User: The target is the SCP2 domain-containing protein from Candidatus Bathyarchaeota; the sequence may cover just one of its domains. Target: MAFQERFESGVARFNKKVRESREILEVLEEYDGRSITLKVTDDTVYVFKIGREGLSLEVSPANPLEDMYLETSSQVLRRMLDEKKLNPTDLLLGKIKWRNISLKEVSIVKRLLEA
The starting binder is a nanobody, numbered straight along its chain: QVQLVESGGGLVQAGGSLRLSCAASGYTDSIFVQGWYRQAPGKERELVAGITWFSGPAYYADSVKGRFTISRDNAKNTVYLQMNSLKPEDTAVYYCAARLFEDGSLIYWGQGTQVTVSS

The predicted pose of the binder on its target:
Amino acid sequence: MAFQERFESGVARFNKKVRESREILEVLEEYDGRSITLKVTDDTVYVFKIGREGLSLEVSPANPLEDMYLETSSQVLRRMLDEKKLNPTDLLLGKIKWRNISLKEVSIVKRLLEA
Amino acid sequence: QVQLVESGGGLVQAGGSLRLSCAASGYTDSIFVQGWYRQAPGKERELVAGITWFSGPAYYADSVKGRFTISRDNAKNTVYLQMNSLKPEDTAVYYCAARLFEDGSLIYWGQGTQVTVSS
């Protein structure tokens, strides 16, 4: 299954929930203009841009922005999405690399991946 | 910066128990994941157990499952490794490690504590 289609569906579901939740809208206002870059080392780069009304996805951008950042292989990403959890092994052994991500942001990423 | 200090190592007879502690200091609010590694003489360092800051299942190497338990006391910024039913092959220097939220490319190591299990 291509990650692009899975991510597009997740973004669409998340954006529908945004219209139904003031709490989510307030989080998006806080993060307006931020981005999450997911580099899949054996596939491509996915950039999730955060705006006041939801997320937008950019696939394979020519010059991805460096803000919140995740990097992993497609094998690890697929396992993480299918199992809907972060494995301490992947984190400790460096199979997932990250920069500039807080607990709050992990929760946002987790919601998107589960959709 | 984060500093990690192990304690609780020592000499123990086979079948015995030890509890290792890893006290963290400095910018501890940034710790995302912690683990215990070990390195026996002539072997590569290996991950033994791991735990994230949030609730979730701990990881254990197959060689220690059912005998070792990793836990965390957030109030004390301390991670523990309870080691039961110890075997001579558990003899190693045990290292605590952590990775932080801000930059997961870096790993922070303690200086290690020796565990020696005699037959």
Every structure and every verdict on binding here comes from computation, not from experiment. Round one makes three replacements: I51M and T52L in CDR2, and R99W in CDR3. I51 only grazes the target's P88, T52 packs on P88, and R99 packs on target L92 and W98 while its side chain hydrogen-bonds to the backbone of L91 and L92. How do these alter the way the binder recognises the target?

Reply: Recognition is predicted to worsen by a wide margin, so the starting design remains the working design. L52 reaches P88 and L91, and M51 makes only slight contact with L92. W99 packs on L92, G94 and W98, but the arginine's hydrogen bonds are gone. Their loss may matter most, though three replacements made together can't be told apart.

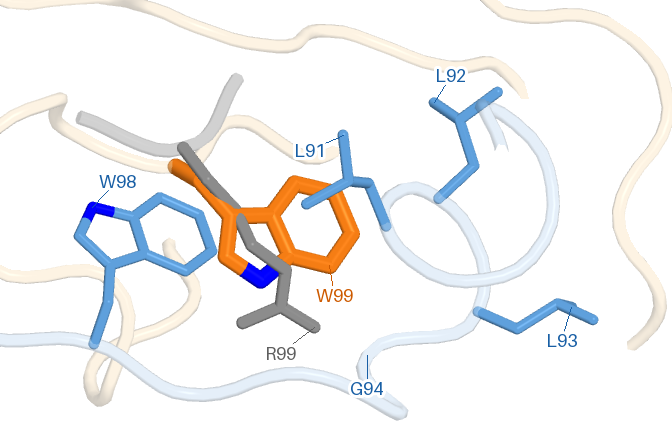
R99W beside target residues L91, L92, L93, G94 and W98, with the old side chain in gray, the new one in orange and the target in blue. In every panel, a dashed line is a polar contact in that particular model; only those that persist from model to model count as bonds in the text.

User: Next, G50R alone. G50 is a CDR2 glycine lying lightly against target P88 and L92. Could it cost the binder some of its grip?

Reply: Yes, the grip is predicted to loosen greatly, and the replacement is dropped. The model can't place R50 with confidence, so there are no new contacts to read. A likely reason is size: a long, charged side chain replaces a residue that has none, right beside the target.

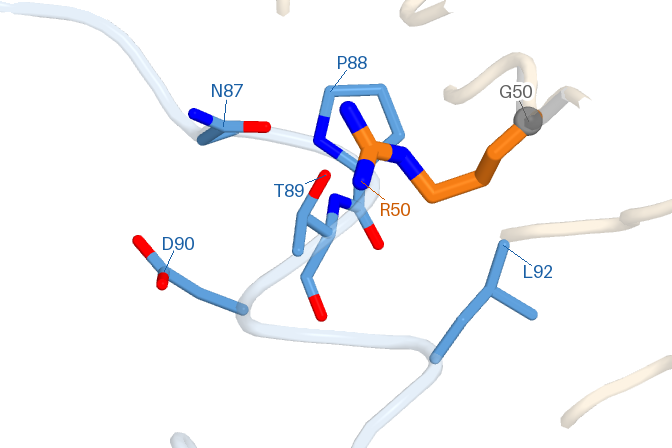
G50R laid onto the earlier design's pose, near target residues N87, P88, T89, D90 and L92.

User: Now D103H, in CDR3. D103 has slight contact with W98 and R99 of the target. Is the target bound less tightly after it?

Reply: Yes, less tightly, by prediction, and the working design stays put. H103 keeps only a light touch on W98. Aspartate's negative charge suits the positive charge of the target's R99, and histidine gives that up, which probably explains the setback.

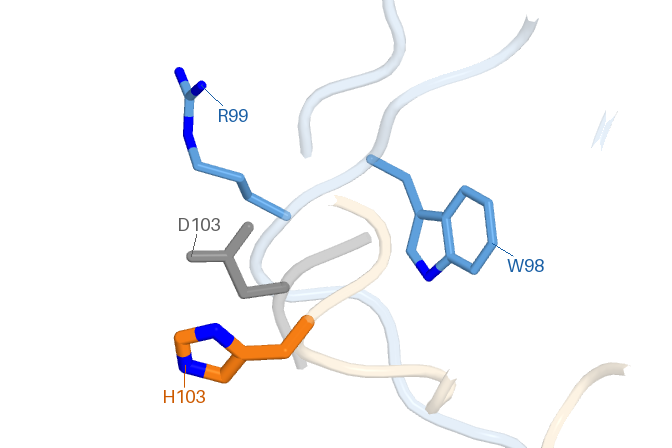
D103H beside target residues W98 and R99.

User: Two CDR3 replacements come together next: F101I and G104S. F101 packs on target I101, S102, L103 and V106, and its backbone hydrogen-bonds to W98. G104 pairs with W98 backbone to backbone. How would binding shift?

Reply: It would probably not shift, so neither replacement is carried forward. I101 keeps the backbone bond and the packing on the target's I101, S102 and L103, but gives up V106. S104 keeps its backbone pairing and adds packing on K97 and W98, plus a side-chain hydrogen bond to W98's backbone. Perhaps the loss and the gain offset each other, but the pair can't settle that.

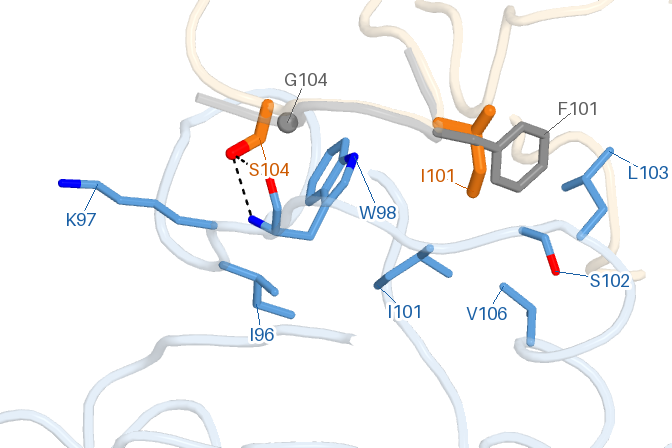
F101I and G104S beside target residues I96, K97, W98, I101, S102, L103 and V106.

User: G104S returns, this time with P57D in CDR2. P57 sits loosely near the target's K85 and P88. How does the pair alter recognition?

Reply: Recognition is predicted to improve, and both replacements join the working design. S104 makes the same new contacts with K97 and W98 as before. D57 lies lightly near K85, L86 and P88, where its negative charge may suit the lysine. There are losses too: W53 leaves L103, and R99 leaves L92. How much each replacement contributes is unknown.

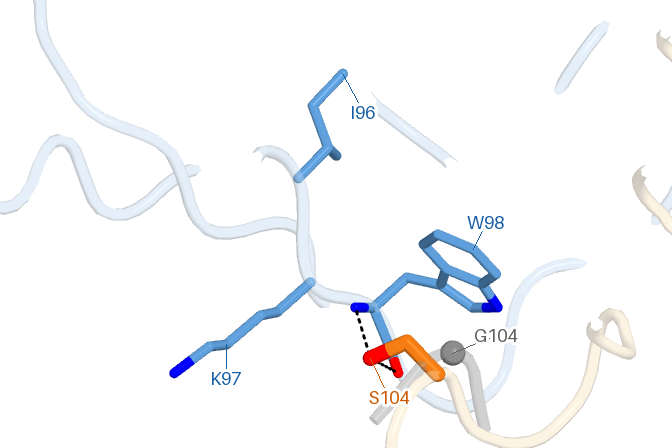
G104S beside target residues I96, K97 and W98.

User: From that design, three replacements: F32L and Q34M in CDR1, with F101I again. F32 packs on target L91, W98, I101 and V106; Q34 just brushes L92; F101 holds the contacts described earlier. Could these cost some grip?

Reply: No, the grip is expected to tighten, and all three are carried forward. L32 packs on L91, W98, L103 and V106. M34 still only brushes L92. I101 keeps its backbone bond to W98 and packs on W98, I101, S102 and L103 of the target. R99 also regains its contacts with L92, though L100 and E102 lose backbone bonds to W98 and N100. Compact, greasy side chains seem to suit this nonpolar patch, but no single replacement can claim the gain.

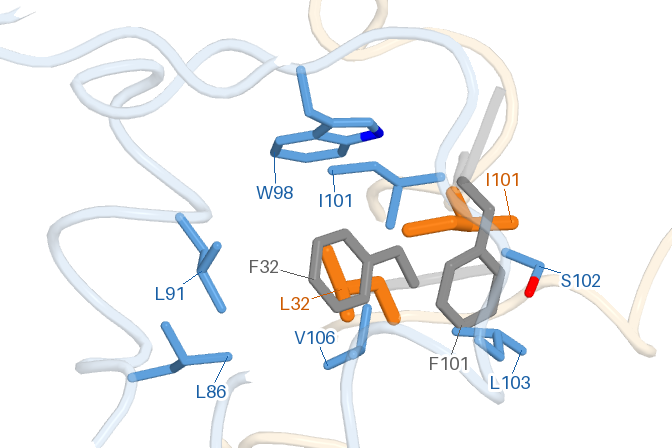
F32L and F101I beside target residues L86, L91, W98, I101, S102, L103 and V106.

User: Two prolines now: I31P in CDR1 and I101P in CDR3. I31 barely meets target L103, while I101 is the well-packed residue just described. Is the target bound less tightly?

Reply: Yes, less tightly, according to the predictions, and the working design is kept. P31 has no steady contact. P101 packs only on the target's I101 and L103, and its backbone now bonds to I101 instead of W98. R99 also lets go of L92 again, while L100 and E102 recover their backbone bonds. Proline's stiff ring probably suits this loop poorly, though the two changes aren't separated.

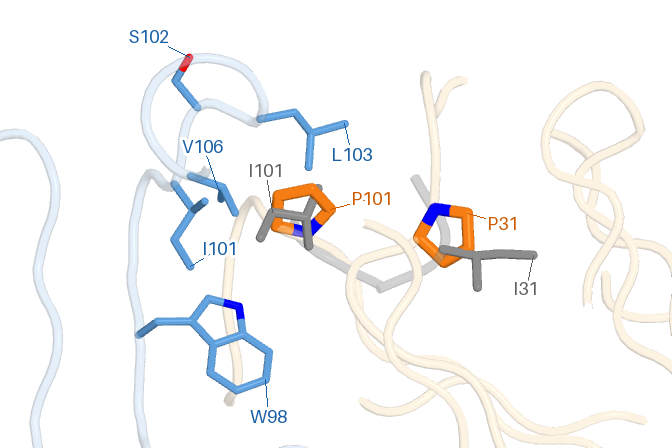
I31P and I101P beside target residues W98, I101, S102, L103 and V106.

User: Round eight combines G35L in CDR1 with two reversals in CDR3, I101F and S104G. G35 hardly touches L92; S104 packs on K97 and W98 and bonds to W98's backbone. How would binding shift?

Reply: It would likely weaken, and by a lot, so nothing is kept. L35 packs on L92, and F101 holds W98, I101 and L103 but not S102. G104 is left with faint contacts. The whole pose moves, and Y37 loses its side-chain hydrogen bond to L92's backbone. Added bulk at position 35 may be forcing that move, but the trio hides which change does the harm.

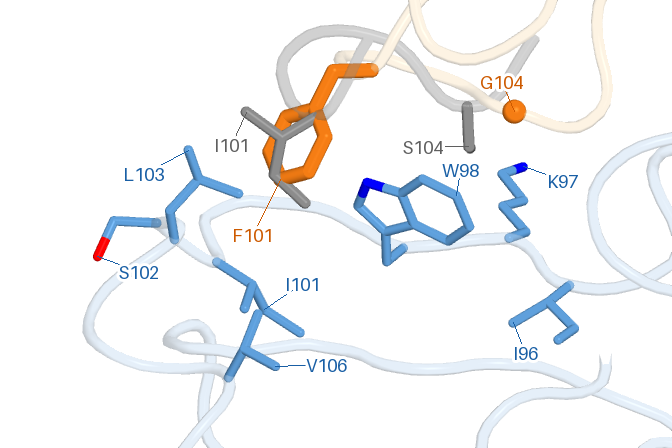
I101F and S104G beside target residues I96, K97, W98, I101, S102, L103 and V106.

User: Next come D29P in CDR1, D57T in CDR2 and R99E in CDR3. D29 is faintly in touch with L103, D57 with K85, P88 and K110. R99 packs on L92 and bonds to the backbone of L91 and L92. How does this alter recognition?

Reply: Recognition is predicted to worsen badly, and the working design stands. P29 is still only near L103, T57 packs on P88, and E99 packs on L92 without the arginine's hydrogen bonds. The pose shifts as well. Losing those bonds is a plausible cause, as is losing the negative charge of D57 near two lysines; the round can't choose between them.

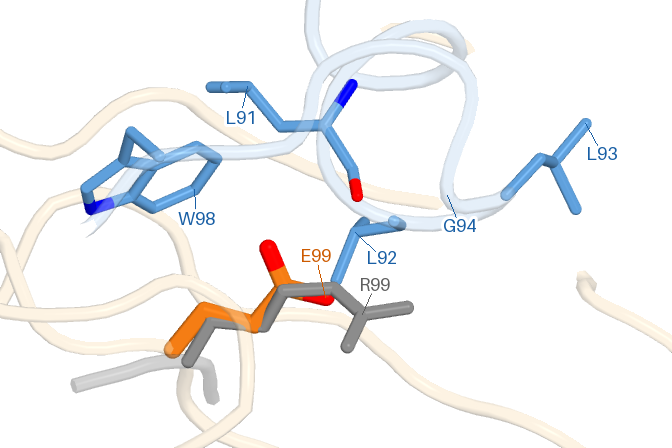
R99E beside target residues L91, L92, L93, G94 and W98.

User: Now S30F in CDR1 with F54Y and A58M in CDR2. S30 lightly meets L103, F54 packs on V106, and A58 grazes P88. Could they cost the binder grip?

Reply: Yes, a large loss of grip is predicted, and all three are left out. F30 finds no steady contact, Y54 packs on L103 instead of V106, and M58 does no more than A58 did. R99 drops L92 for W98. Tyrosine's added polarity may suit the greasy V106 less well, but that is only one of three changes.

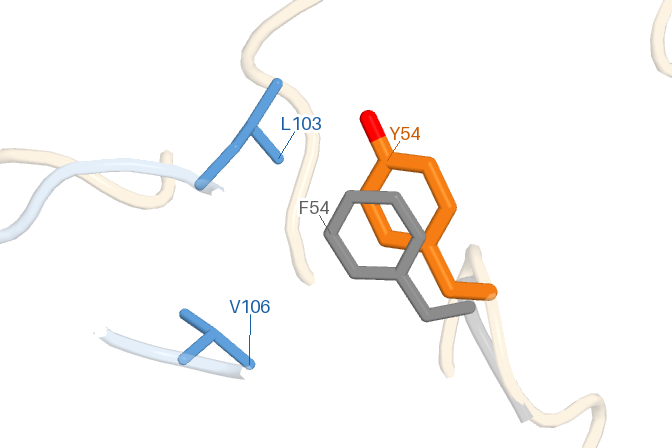
F54Y beside target residues L103 and V106.

User: R99Y is tried alone, replacing the arginine that packs on L92 and bonds to the backbone of L91 and L92. Is the target bound less tightly?

Reply: Yes, far less tightly in the predictions, so R99 stays. Y99 still packs on L92 but makes neither hydrogen bond. With no other replacement in play, the loss belongs to this one, and the missing bonds are the likeliest reason.

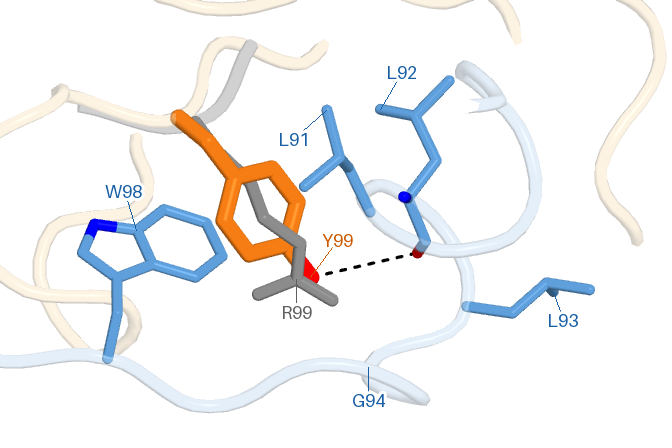
R99Y beside target residues L91, L92, L93, G94 and W98.

User: S30Y also comes alone. S30 has only its light contact with target L103. How would binding shift?

Reply: It would likely weaken, and S30 is retained. Y30 makes no steady contact. Elsewhere, I101 stops packing on W98, while R99, L100 and E102 gain contacts, so the contacts don't clearly explain the result. A bulky aromatic ring may simply have no good place here.

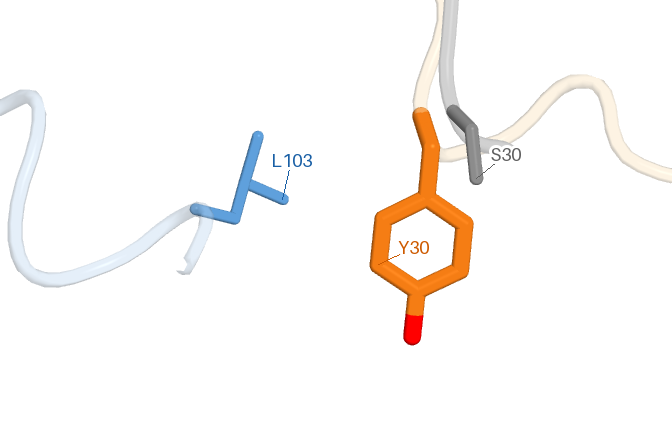
S30Y beside target residue L103.

User: L32Y puts an aromatic ring back in CDR1, where L32 packs on L91, W98, L103 and V106. How does it alter recognition?

Reply: Recognition is predicted to worsen, and L32 is kept. Y32 packs on L91 and W98 only, and I101 loses its backbone bond to W98. The surroundings are largely nonpolar, so tyrosine's polar hydroxyl is probably less welcome than leucine's plain hydrocarbon.

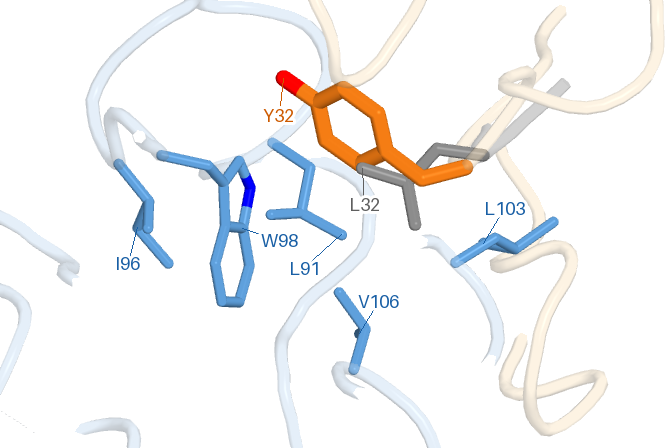
L32Y beside target residues L91, I96, W98, L103 and V106.

User: T52L, seen in the first round among others, now stands alone. T52 packs on P88. Could it cost some grip?

Reply: No, the grip is predicted to tighten, and L52 enters the working design. It packs on L86, P88 and the K110 side chain. Nearby, F54 gains S107 and D57 forms a salt bridge with K110, though D57 also lies near the like-charged E114. Leucine's larger nonpolar surface probably suits this spot better than threonine.

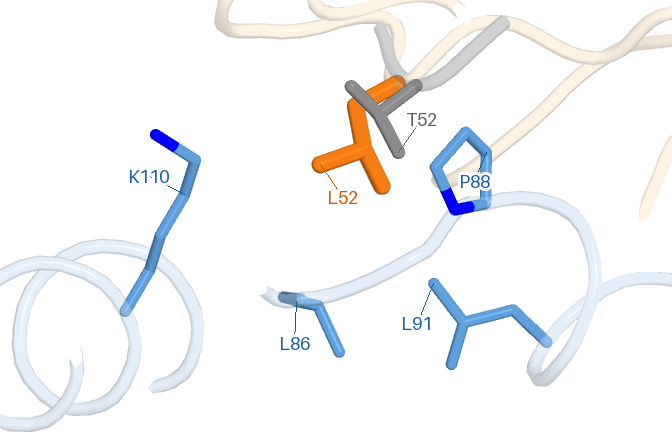
T52L beside target residues L86, P88, L91 and K110.

User: Then D29Y, L52M and Y59Q together. D29 barely meets L103, L52 has the contacts just listed, and Y59 packs on N87, P88 and T89. Is the target bound less tightly?

Reply: Yes, less tightly, by prediction, and none is adopted. Y29 adds nothing firm. M52 swaps K110 for L91. Q59 keeps its packing and even gains hydrogen bonds to N87 and T89. F54, however, leaves V106, S107 and K110 for L103, and that lost packing may outweigh the new bonds.

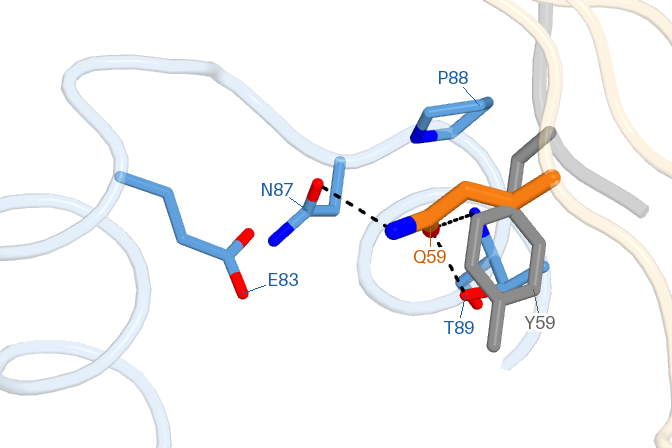
Y59Q beside target residues E83, N87, P88 and T89.

User: Last in hand is G50L, at the glycine that lies lightly against P88 and L92. How would binding shift?

Reply: It would probably weaken greatly, so G50 remains. L50 itself packs on P88, T89 and L92, yet V33 loses L91, L47 loses L93, and Y37 loses its hydrogen bond to L92's backbone. The extra bulk seems to crowd out better contacts.

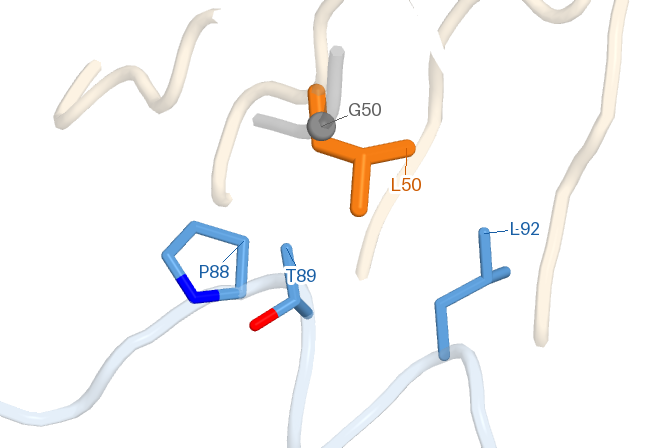
G50L beside target residues P88, T89 and L92.

User: Which design is best overall, and what does this target want from a binder?

Reply: The best is the working design after T52L, predicted to bind far better than the start. It carries F32L, Q34M, T52L, P57D, F101I and G104S: QVQLVESGGGLVQAGGSLRLSCAASGYTDSILVMGWYRQAPGKERELVAGILWFSGDAYYADSVKGRFTISRDNAKNTVYLQMNSLKPEDTAVYYCAARLIEDSSLIYWGQGTQVTVSS

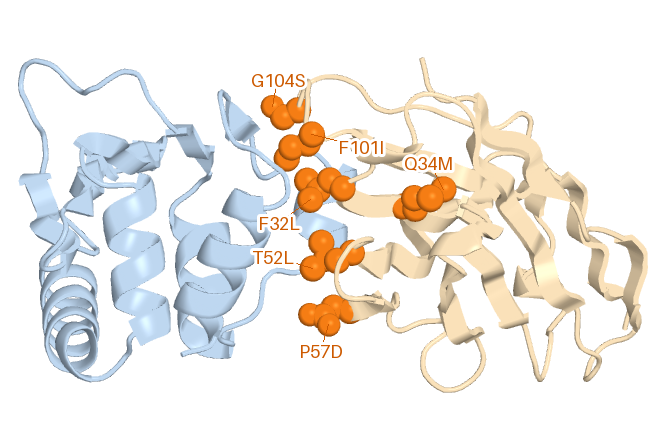
The whole complex, with the target in pale blue, the binder in pale orange and the side chains that differ from the start as orange spheres.

The predictions favor greasy side chains against the target's nonpolar surface: leucine at 32 and 52, and isoleucine at 101, though that last gain came in company. V33, L47, F54 and Y59 add packing, and Y37 a hydrogen bond to L92's backbone. R99 looks essential: tryptophan, glutamate and tyrosine all lose its bonds to the target backbone, and all fare far worse, tyrosine on its own. Aspartate is favored at 103, near the target's R99, and at 57, near K85 and K110, and serine at 104, against W98; the evidence for 57 and 104 comes only from combinations. What to avoid is bulk at G50, large aromatics at S30, tyrosine at 32 and, more tentatively, proline at 101.